Mutating an antibody Fv against an HPr domain-containing protein

The target is an HPr domain-containing protein from Eubacteriales, possibly a single domain of it: MQSFKFIVKDPVGFHARPVSKLVQEALAFQSNITLKFFDTSVNLKSIFSVLALAVPTNSQIEIIVDGIDEASAIDHLKKILESL

The starting Fv, with heavy (H:) and light (L:) chains each numbered sequentially, is: VH: EVKLHQSGAELVNPGASVKISCKAPGYNFILQYAEWVKQRPGHGLEWIGEIFPVLGLTNYNEKFKDKATFTADTSSNTAYMQLSSLTSDDSAVYYCAKLFFRYWGQGTTVTVSS VL: DIELTQSPSSMYASLGERVTITCKASQDVSFLLNWFQQKPGKSPKTLIYHADKLLDGVPSRFSGSGSGQDYSLIISSLEFEDMGIYYCLQTHRYPDTFGGGTKLELK

A model of the two together, with the target as the first chain:
């Protein structure tokens, strides 16, 4: 199990387009992937669950990955989040 | 490989409208952006815009905002693009794409007669 | 708008040759750069997404590299079926934009 923290940079926060890109990438991995925002944890593979968090700009999130491909998933998800 | 199916070729009169469909198999269609692209010789490929069907959210390239209108039918897993006030400049092949251009439709040729 | 400039605009290459096609962006596209192939009369077929990720079902002789503003598509050993036009595209910033294409022909 590996995790990393990230500060949301998009001026509108986690709106539909960046969330759609992030969820699409998460679906490619076998690992369980959790997005944590404050005390709330959601499945990063569930677009509605992620949108419902309404994560604002400049908010810290944590991505938690657990599975056989967790190392490659962590590397890929970090890269995608930085590019959004 | 995911296949997107677009509606057939259109031969239309100037000033008319045409509506192109894009359908994909699977439950996730309405949870993914549908992208629309124009291609014609000498002008390359141009992004027209996109729709997120489940929320009806649209983004248009400014160049096409008065030409194209996106809609979707979530019950039939179909995205639509309507082109209005057709001119010869609108004669082109139009593509839909999904998963941010990982998969492309077969294209729909629109020919505006004169 | 982010302009994508492909080089070369066209080229001839022999079977088995290593082919490199470049795409230069007018500003950083942060790896959100795809490569696709289009054959005459056919729809586009994506080869590479996110700069270096090979789409399932695409031959391993295709690869992508680059960062920031400078990206490359590489064919390690050219085959007959690789003839066509190759395009880059970016989805980093609105509007999404395409390169002008590179026509690849066999000698």
């Amino acid at each position: 199990m590996q995790s990393f923290k990230f500060i949301v940079k998009d001026p509108v926060g986690f709106h539909a387009r960046p969330v759609s890109k992030l969820v699409q990438e998460a679906l490619a991995f076998q690992s369980n992937i959790t997005l944590k925002f404050f005390d709330t944890s959601v499945n990063l593979k569930s677009i509605f669950s992620v949108l419902a968090l309404a994560v604002p700009t400049n908010s810290q999130i944590e991505i938690i990955v657990d599975g056989i491909d967790e190392a490659s998933a962590i590397d890929h998800l970090k890269k995608i989040l930085e590019s959004l | 490989e995911v296949k997107l199916h677009q509606s057939g070729a259109e031969l239309v009169n100037p000033g008319a409208s045409v509506k192109i469909s894009c359908k994909a198999p699977g439950y996730n269609f309405i949870l993914q952006y549908a992208e629309w692209v124009k291609q014609r010789p000498g002008h390359g490929l141009e992004w027209i815009g996109e729709i997120f069907p489940v929320l009806g959210l649209t983004n248009y390239n400014e160049k096409f905002k008065d030409k194209a209108t996106f809609t979707a039918d979530t019950s039939s897993n179909t995205a639509y693009m309507q082109l209005s006030s057709l001119t010869s400049d609108d004669s082109a092949v139009y593509y839909c794409a999904k998963l941010f251009f990982r998969y492309w439709g077969q294209g729909t040729t629109v020919t505006v007669s004169s | 708008d982010i302009e994508l400039t492909q080089s070369p605009s066209s080229m001839y290459a022999s079977l088995g040759e290593r082919v490199t096609i470049t795409c230069k962006a007018s500003q950083d596209v942060s790896f959100l750069l795809n490569w696709f192939q289009q054959k005459p009369g056919k729809s586009p077929k994506t080869l590479i997404y996110h700069a270096d990720k090979l789409l399932d079902g695409v031959p391993s002789r295709f690869s992508g590299s680059g960062s920031g503003q400078d990206y490359s598509l590489i064919i390690s050993s050219l085959e007959f079926e690789d003839m066509g036009i190759y395009y880059c595209l970016q989805t980093h910033r609105y509007p999404d934009t395409f390169g002008g294409g590179t026509k690849l022909e066999l000698k």

All structures and binding effects here are model predictions, and experiments might show otherwise.

The first design carries L:Y94L, in CDR-L3. The tyrosine lies against R17 of the target (whose residues take no prefix) and hydrogen bonds to it. Predicted binding seems stronger than for the starting Fv. Leucine keeps the contact but not the hydrogen bond, and L:T91 loses a hydrogen bond to K21. The lost bonds do not explain the gain, though an aliphatic group may fit better along the arginine's hydrocarbon stem. This design becomes the template, the best so far, on which further mutations are made.

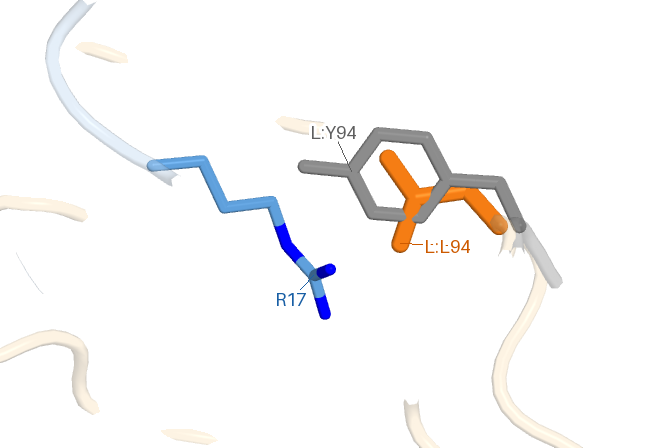
L:Y94L beside R17, with the old side chain in gray, the new one in orange and the target in blue. Throughout, dashed lines are the polar contacts of just the one model drawn; some don't hold up in repeat predictions, and the text doesn't count them.

H:F52I replaces a CDR-H2 phenylalanine that rests on A16 and I47. When it is modeled, the complex is destabilized. Isoleucine only grazes S20 and I47, and a new contact between H:L55 and F48 does not compensate. The shorter, β-branched side chain probably covers this nonpolar patch less well. The template is unchanged.

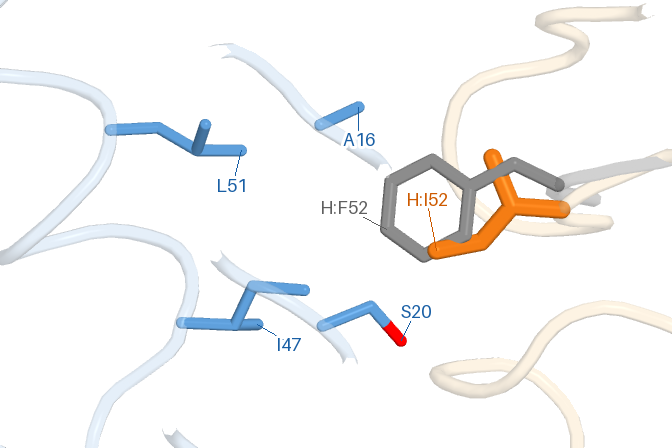
H:F52I with target residues A16, S20, I47 and L51.

The next design is H:I30T + H:Y33F + H:P53E + L:L94Y. H:I30 and H:P53 have no steady contact with the target, H:Y33 lies across A16, R17 and S20 and hydrogen bonds to the R17 backbone, and L:L94 touches R17. This Fv is predicted to bind far more weakly than the template. H:F33 keeps the packing without the hydrogen bond, L:Y94 regains its bond to R17, and H:T30 and H:E53 stay clear of the target. Undoing the earlier gain at L:94 may contribute, as may a change in loop shape on losing the proline, but the effects cannot be separated. The set is dropped.

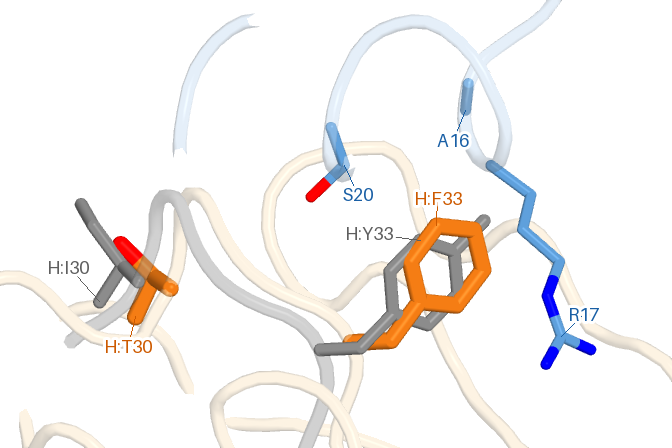
H:Y33F and H:I30T with target residues A16, R17 and S20.

H:Y33E puts a carboxylate in place of the CDR-H1 ring that covers A16, R17 and S20. Predicted binding strength falls far below the template's. The glutamate hydrogen bonds to Q24 instead of covering these residues, and H:F52 shifts from A16 and I47 to R17 and S20. An acid might seem a natural partner for R17, but no salt bridge forms, and the position appears to need a broad nonpolar face. Tyrosine stays.

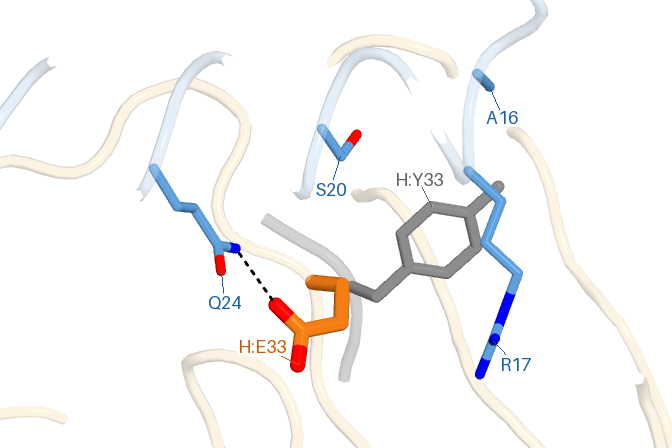
H:Y33E with target residues A16, R17, S20 and Q24.

L:L32W enlarges a CDR-L1 leucine whose only partner is S83. In the model, the complex is stabilized. Tryptophan reaches K21, I80, S83 and L84 and hydrogen bonds to both the side chain and backbone of S83. Around it, L:S30 and L:H50 gain hydrogen bonds to S83, while L:H92 loses one and L:H50 leaves E25. The indole probably fills space that leucine left open between a target helix and the chain's end, supplying both nonpolar surface and a polar NH. This design becomes the template.

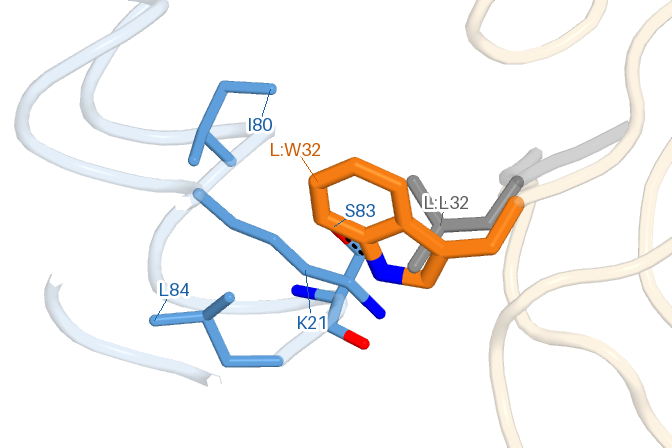
L:L32W with target residues K21, I80, S83 and L84.

H:F100E changes the CDR-H3 phenylalanine that sits against R17, S20 and K21. The variant is expected to bind much more weakly than the template. Glutamate touches only K21, and the hydrogen bonds from H:Y33 to the R17 backbone and from L:S30 to the S83 backbone disappear. Even between basic residues the acid finds no salt bridge. A flat ring lying along their long side chains seems to serve better, and phenylalanine is retained.

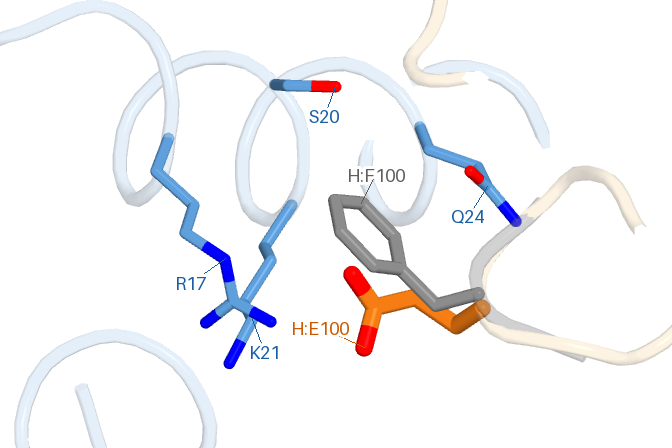
H:F100E with target residues R17, S20, K21 and Q24.

H:V54I adds a methylene group to a CDR-H2 valine in contact with F48. Binding strength is predicted to be about level with the template's. Isoleucine meets the same ring, while neighboring H:L55 loses touch with it. The extra carbon apparently finds little more to bury, and the mutation is not carried forward.

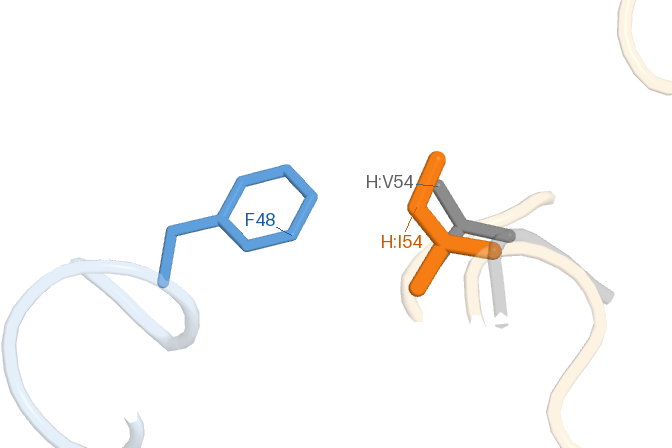
H:V54I with target residue F48.

H:Y33F, now made alone, removes the hydroxyl from the tyrosine that spans A16, R17 and S20 and bonds to the R17 backbone. The modeled complex is essentially unaffected. Phenylalanine covers the same residues without the hydrogen bond. Set beside the glutamate result, this suggests that the ring matters and the hydroxyl is dispensable. It also makes H:Y33F an unlikely sole cause of the earlier combination's large loss. The template keeps tyrosine.

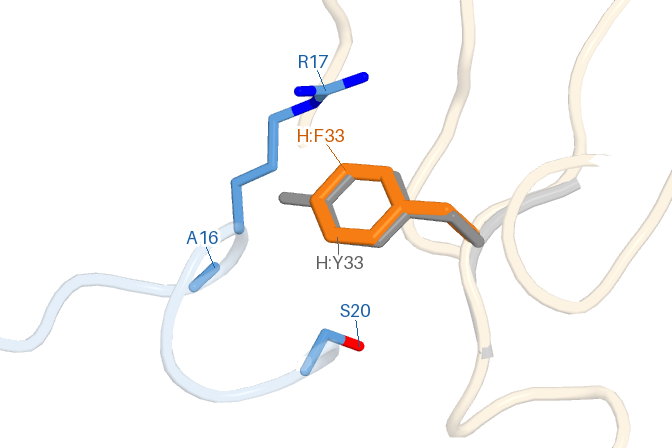
H:Y33F with target residues A16, R17 and S20.

H:A34V alters a CDR-H1 alanine that has no lasting contact with the target. This Fv is computed to bind about as strongly as the template. Valine does not engage the target either, and the interface stays as it was, so the added bulk seems to be absorbed within the antibody. Alanine stays.

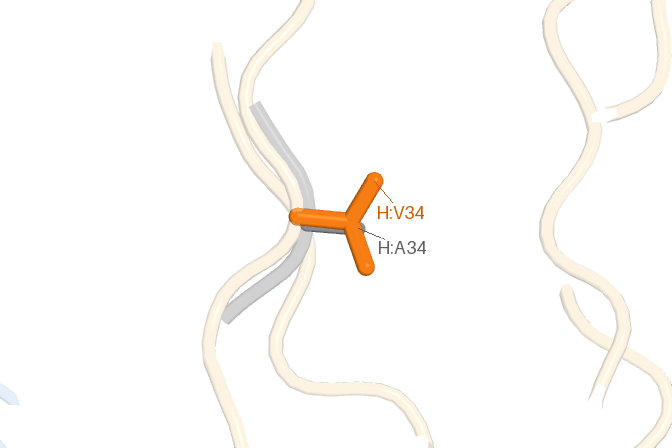
H:A34V, with no target residue near enough to be drawn.

L:L94Q exchanges the leucine against R17 for an amide of similar size. Its predicted binding strength is lower than the template's. Glutamine still touches R17 but forms no hydrogen bond with it. Since leucine has outperformed both tyrosine and glutamine, the position seems to prefer a wholly nonpolar side chain, perhaps because polar groups there do not repay the cost of shedding water. Leucine is kept.

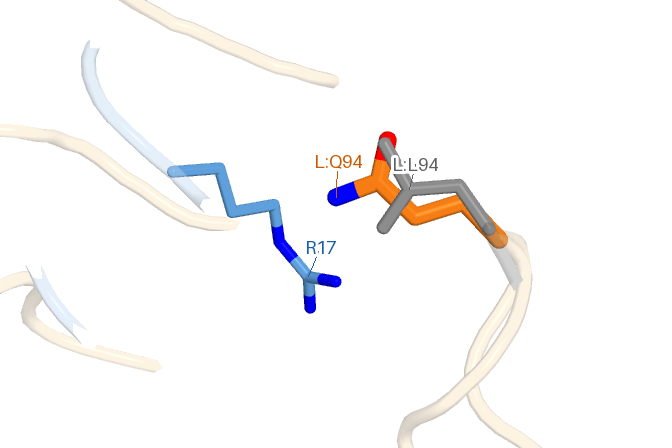
L:L94Q with target residue R17.

Another design combines H:Y33A + H:L99P + H:F100N + L:Y49A. The rings of H:Y33 and H:F100 together cover A16, R17, S20 and K21, H:L99 meets Q24, and the framework residue L:Y49 brushes E25. When these are modeled, the complex is greatly destabilized. H:A33 scarcely reaches S20, H:N100 makes only glancing contact with S20, K21 and Q24, and L:A49 is out of reach. H:P99 still meets Q24, and L:K53 gains a salt bridge with E25. Losing both rings is the likely cause, in line with the single glutamate mutations, although no change is isolated here. None is kept.

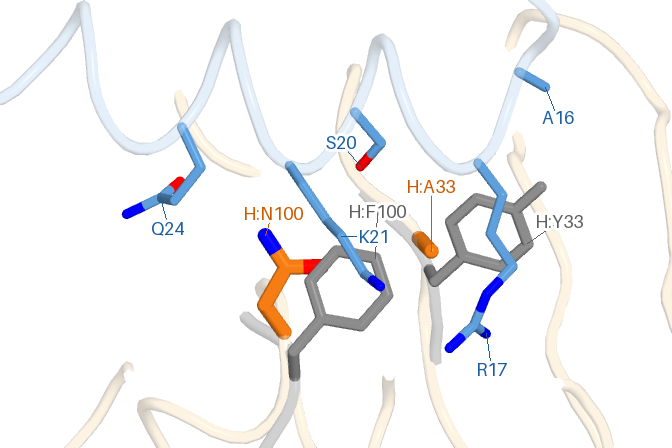
H:F100N and H:Y33A with target residues A16, R17, S20, K21 and Q24.

L:F31Y adds a hydroxyl to the CDR-L1 ring that leans on K79. The predicted strength of binding is much the same as the template's. Tyrosine keeps that contact and gains no hydrogen bond, so its hydroxyl may simply face solvent. The template is unchanged.

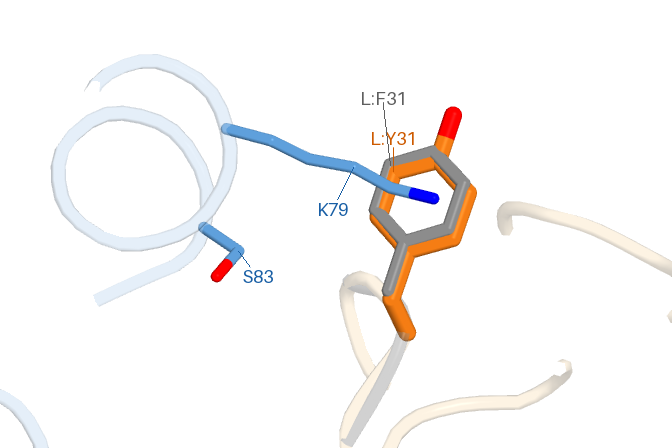
L:F31Y with target residues K79 and S83.

H:F100L substitutes an aliphatic side chain for the ring against R17, S20 and K21. Predicted binding is far weaker than for the template. Like glutamate, leucine holds only K21, and the same hydrogen bonds from H:Y33 and L:S30 are lost, although L:H92 recovers its bond to the S83 backbone. Hydrophobicity alone is evidently not enough. The reach and flat shape of phenylalanine probably matter, and it remains in place.

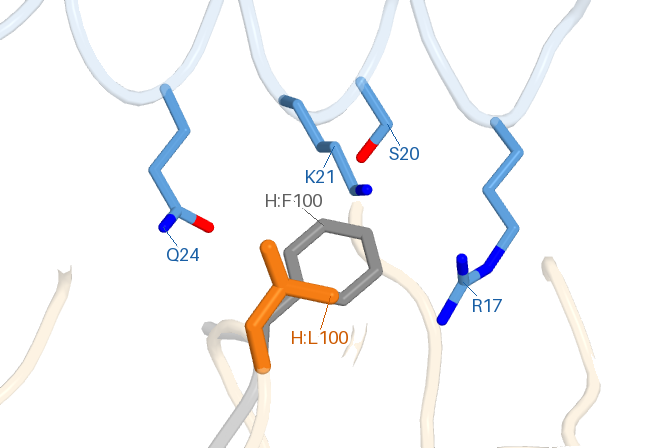
H:F100L with target residues R17, S20, K21 and Q24.

H:L55Y places an aromatic ring at a CDR-H2 position where leucine touches F48. The modeled complex is about as stable as before. Tyrosine extends to L51 as well as F48, but the wider contact brings no clear benefit, and it is not adopted.

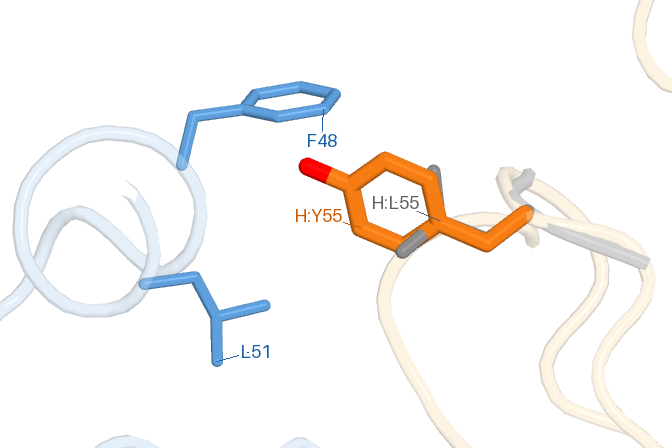
H:L55Y with target residues F48 and L51.

H:L55F replaces the same leucine beside F48 with a ring that lacks the hydroxyl. This Fv is expected to bind about as strongly as the template. Phenylalanine also reaches both F48 and L51, so the hydroxyl is unlikely to have masked a gain with tyrosine. The leucine's contact with F48 comes and goes among designs, which suggests a loosely held edge of the interface. Leucine stays.

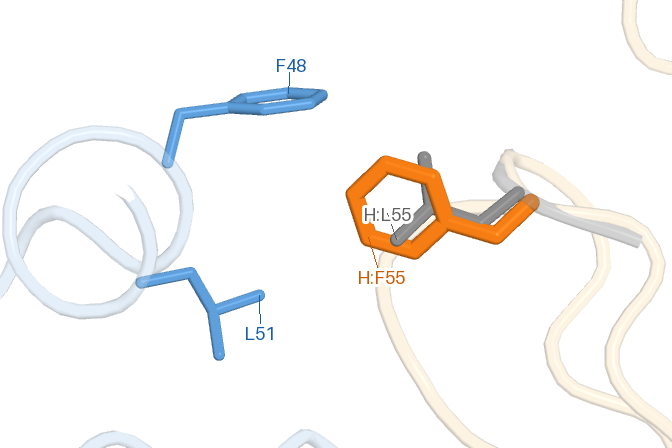
H:L55F with target residues F48 and L51.

The next design is H:Y33F + H:F52L + L:F31I + L:T91D. In the template, H:Y33 covers A16, R17 and S20, H:F52 rests on A16 and I47, L:F31 leans on K79, and L:T91 hydrogen bonds through its backbone to R17 and K21. Predicted binding strength is higher than for the template. L:D91 keeps those backbone bonds and adds a salt bridge with K21. H:F33 preserves the ring's packing, H:L52 touches A16 and I47 only lightly, and L:I31 meets S83 instead of K79. Elsewhere, L:R93 gains a hydrogen bond to the L84 backbone and L:H50 returns to E25.

The salt bridge is a plausible source of the gain, since H:Y33F alone was neutral and H:L52 makes less contact than the ring it replaces. No design isolates L:T91D, however, so the credit belongs to the set, which passes whole into the new template.

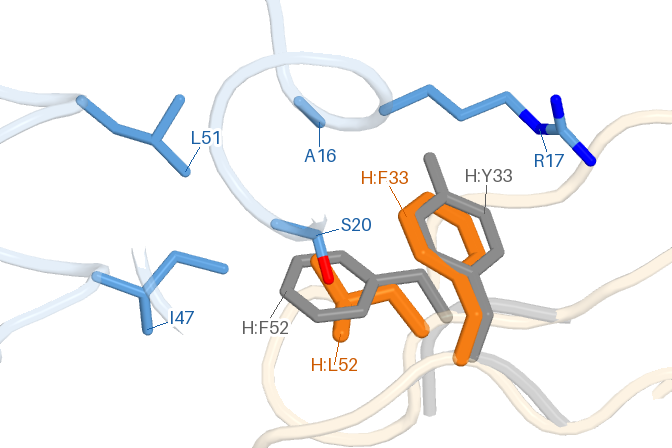
H:Y33F and H:F52L with target residues A16, R17, S20, I47 and L51.

H:Y27L + H:F100W + H:R102P + L:D91K alters H:Y27, which has no steady target contact, H:F100 against R17, S20 and K21, and the salt bridges from H:R102 to E25 and from L:D91 to K21. When it is modeled, the complex is strongly destabilized. Both salt bridges vanish, and L:K91, though it keeps the backbone bonds, brings a positive charge near R17 and K21. H:W100 meets S20, K21 and Q24 but leaves R17, while H:L27 and H:P102 make no steady contact. Poorer charge pairing, the displaced ring and a proline in CDR-H3 could each contribute. The template stands.

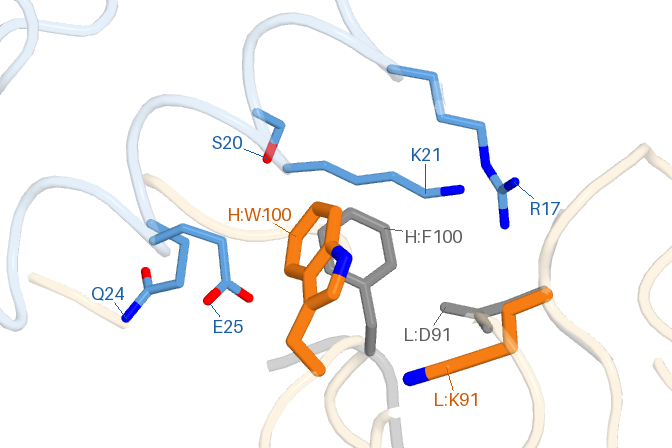
H:F100W and L:D91K with target residues R17, S20, K21, Q24 and E25.

H:E50N neutralizes a CDR-H2 glutamate that lies against R17 and forms a salt bridge with it. The variant is predicted to bind far more weakly than the template. The shorter asparagine hardly reaches R17, and L:R93 loses its bond to L84. A new hydrogen bond from H:Q32 to Q24 does not make up for this. An arginine so enclosed by the antibody probably needs a carboxylate at this distance, and glutamate is retained.

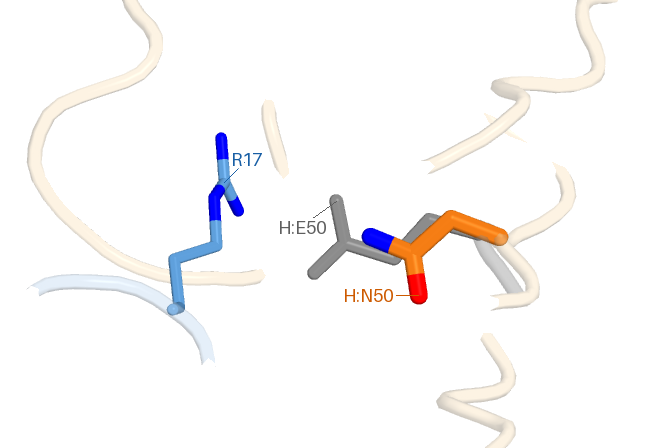
H:E50N with target residue R17.

The best design overall carries H:Y33F + H:F52L + L:F31I + L:L32W + L:T91D + L:Y94L. It is predicted to bind far better than the starting Fv, and its interface is modeled with confidence.

Its sequence is: VH: EVKLHQSGAELVNPGASVKISCKAPGYNFILQFAEWVKQRPGHGLEWIGEILPVLGLTNYNEKFKDKATFTADTSSNTAYMQLSSLTSDDSAVYYCAKLFFRYWGQGTTVTVSS VL: DIELTQSPSSMYASLGERVTITCKASQDVSIWLNWFQQKPGKSPKTLIYHADKLLDGVPSRFSGSGSGQDYSLIISSLEFEDMGIYYCLQDHRLPDTFGGGTKLELK

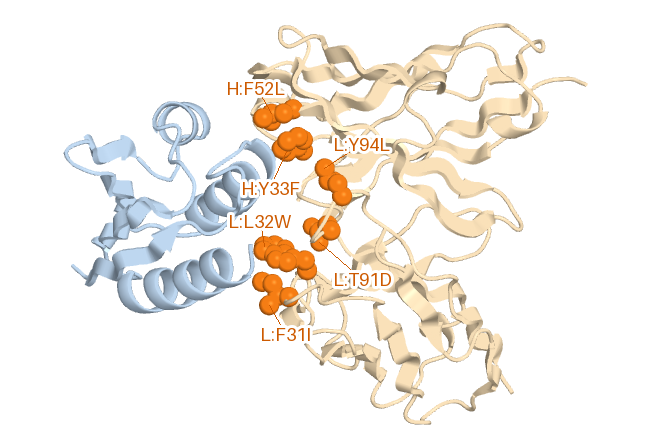
The whole final complex, with the target in pale blue, the binder in pale orange and side chains that differ from the start as orange spheres.

The predictions favor a binder built around the target helix bearing R17, S20 and K21. R17 is best served by a combination of charge and packing: salt bridges from H:E50 and L:D96 (the latter never varied), leucine at L:94, an aromatic ring at H:33 and phenylalanine at H:100. Tryptophan at L:32 extends the interface across K21, I80, S83 and L84. The best design also pairs L:D91 with K21 and H:R102 with E25, although these positions were changed only in combination.

The predictions disfavor acids in place of either central ring, leucine at H:100, a neutral amide at H:50 and polar side chains at L:94. Isoleucine at H:52 is also unfavorable, though leucine there is tolerated in the best combination. Extra bulk at H:54 or H:55, near F48 and L51, brings little, and neither does a hydroxyl on the rings at H:33 or L:31. What this target appears to reward is close nonpolar cover along its basic side chains, with carboxylates placed where they can reach the charged tips.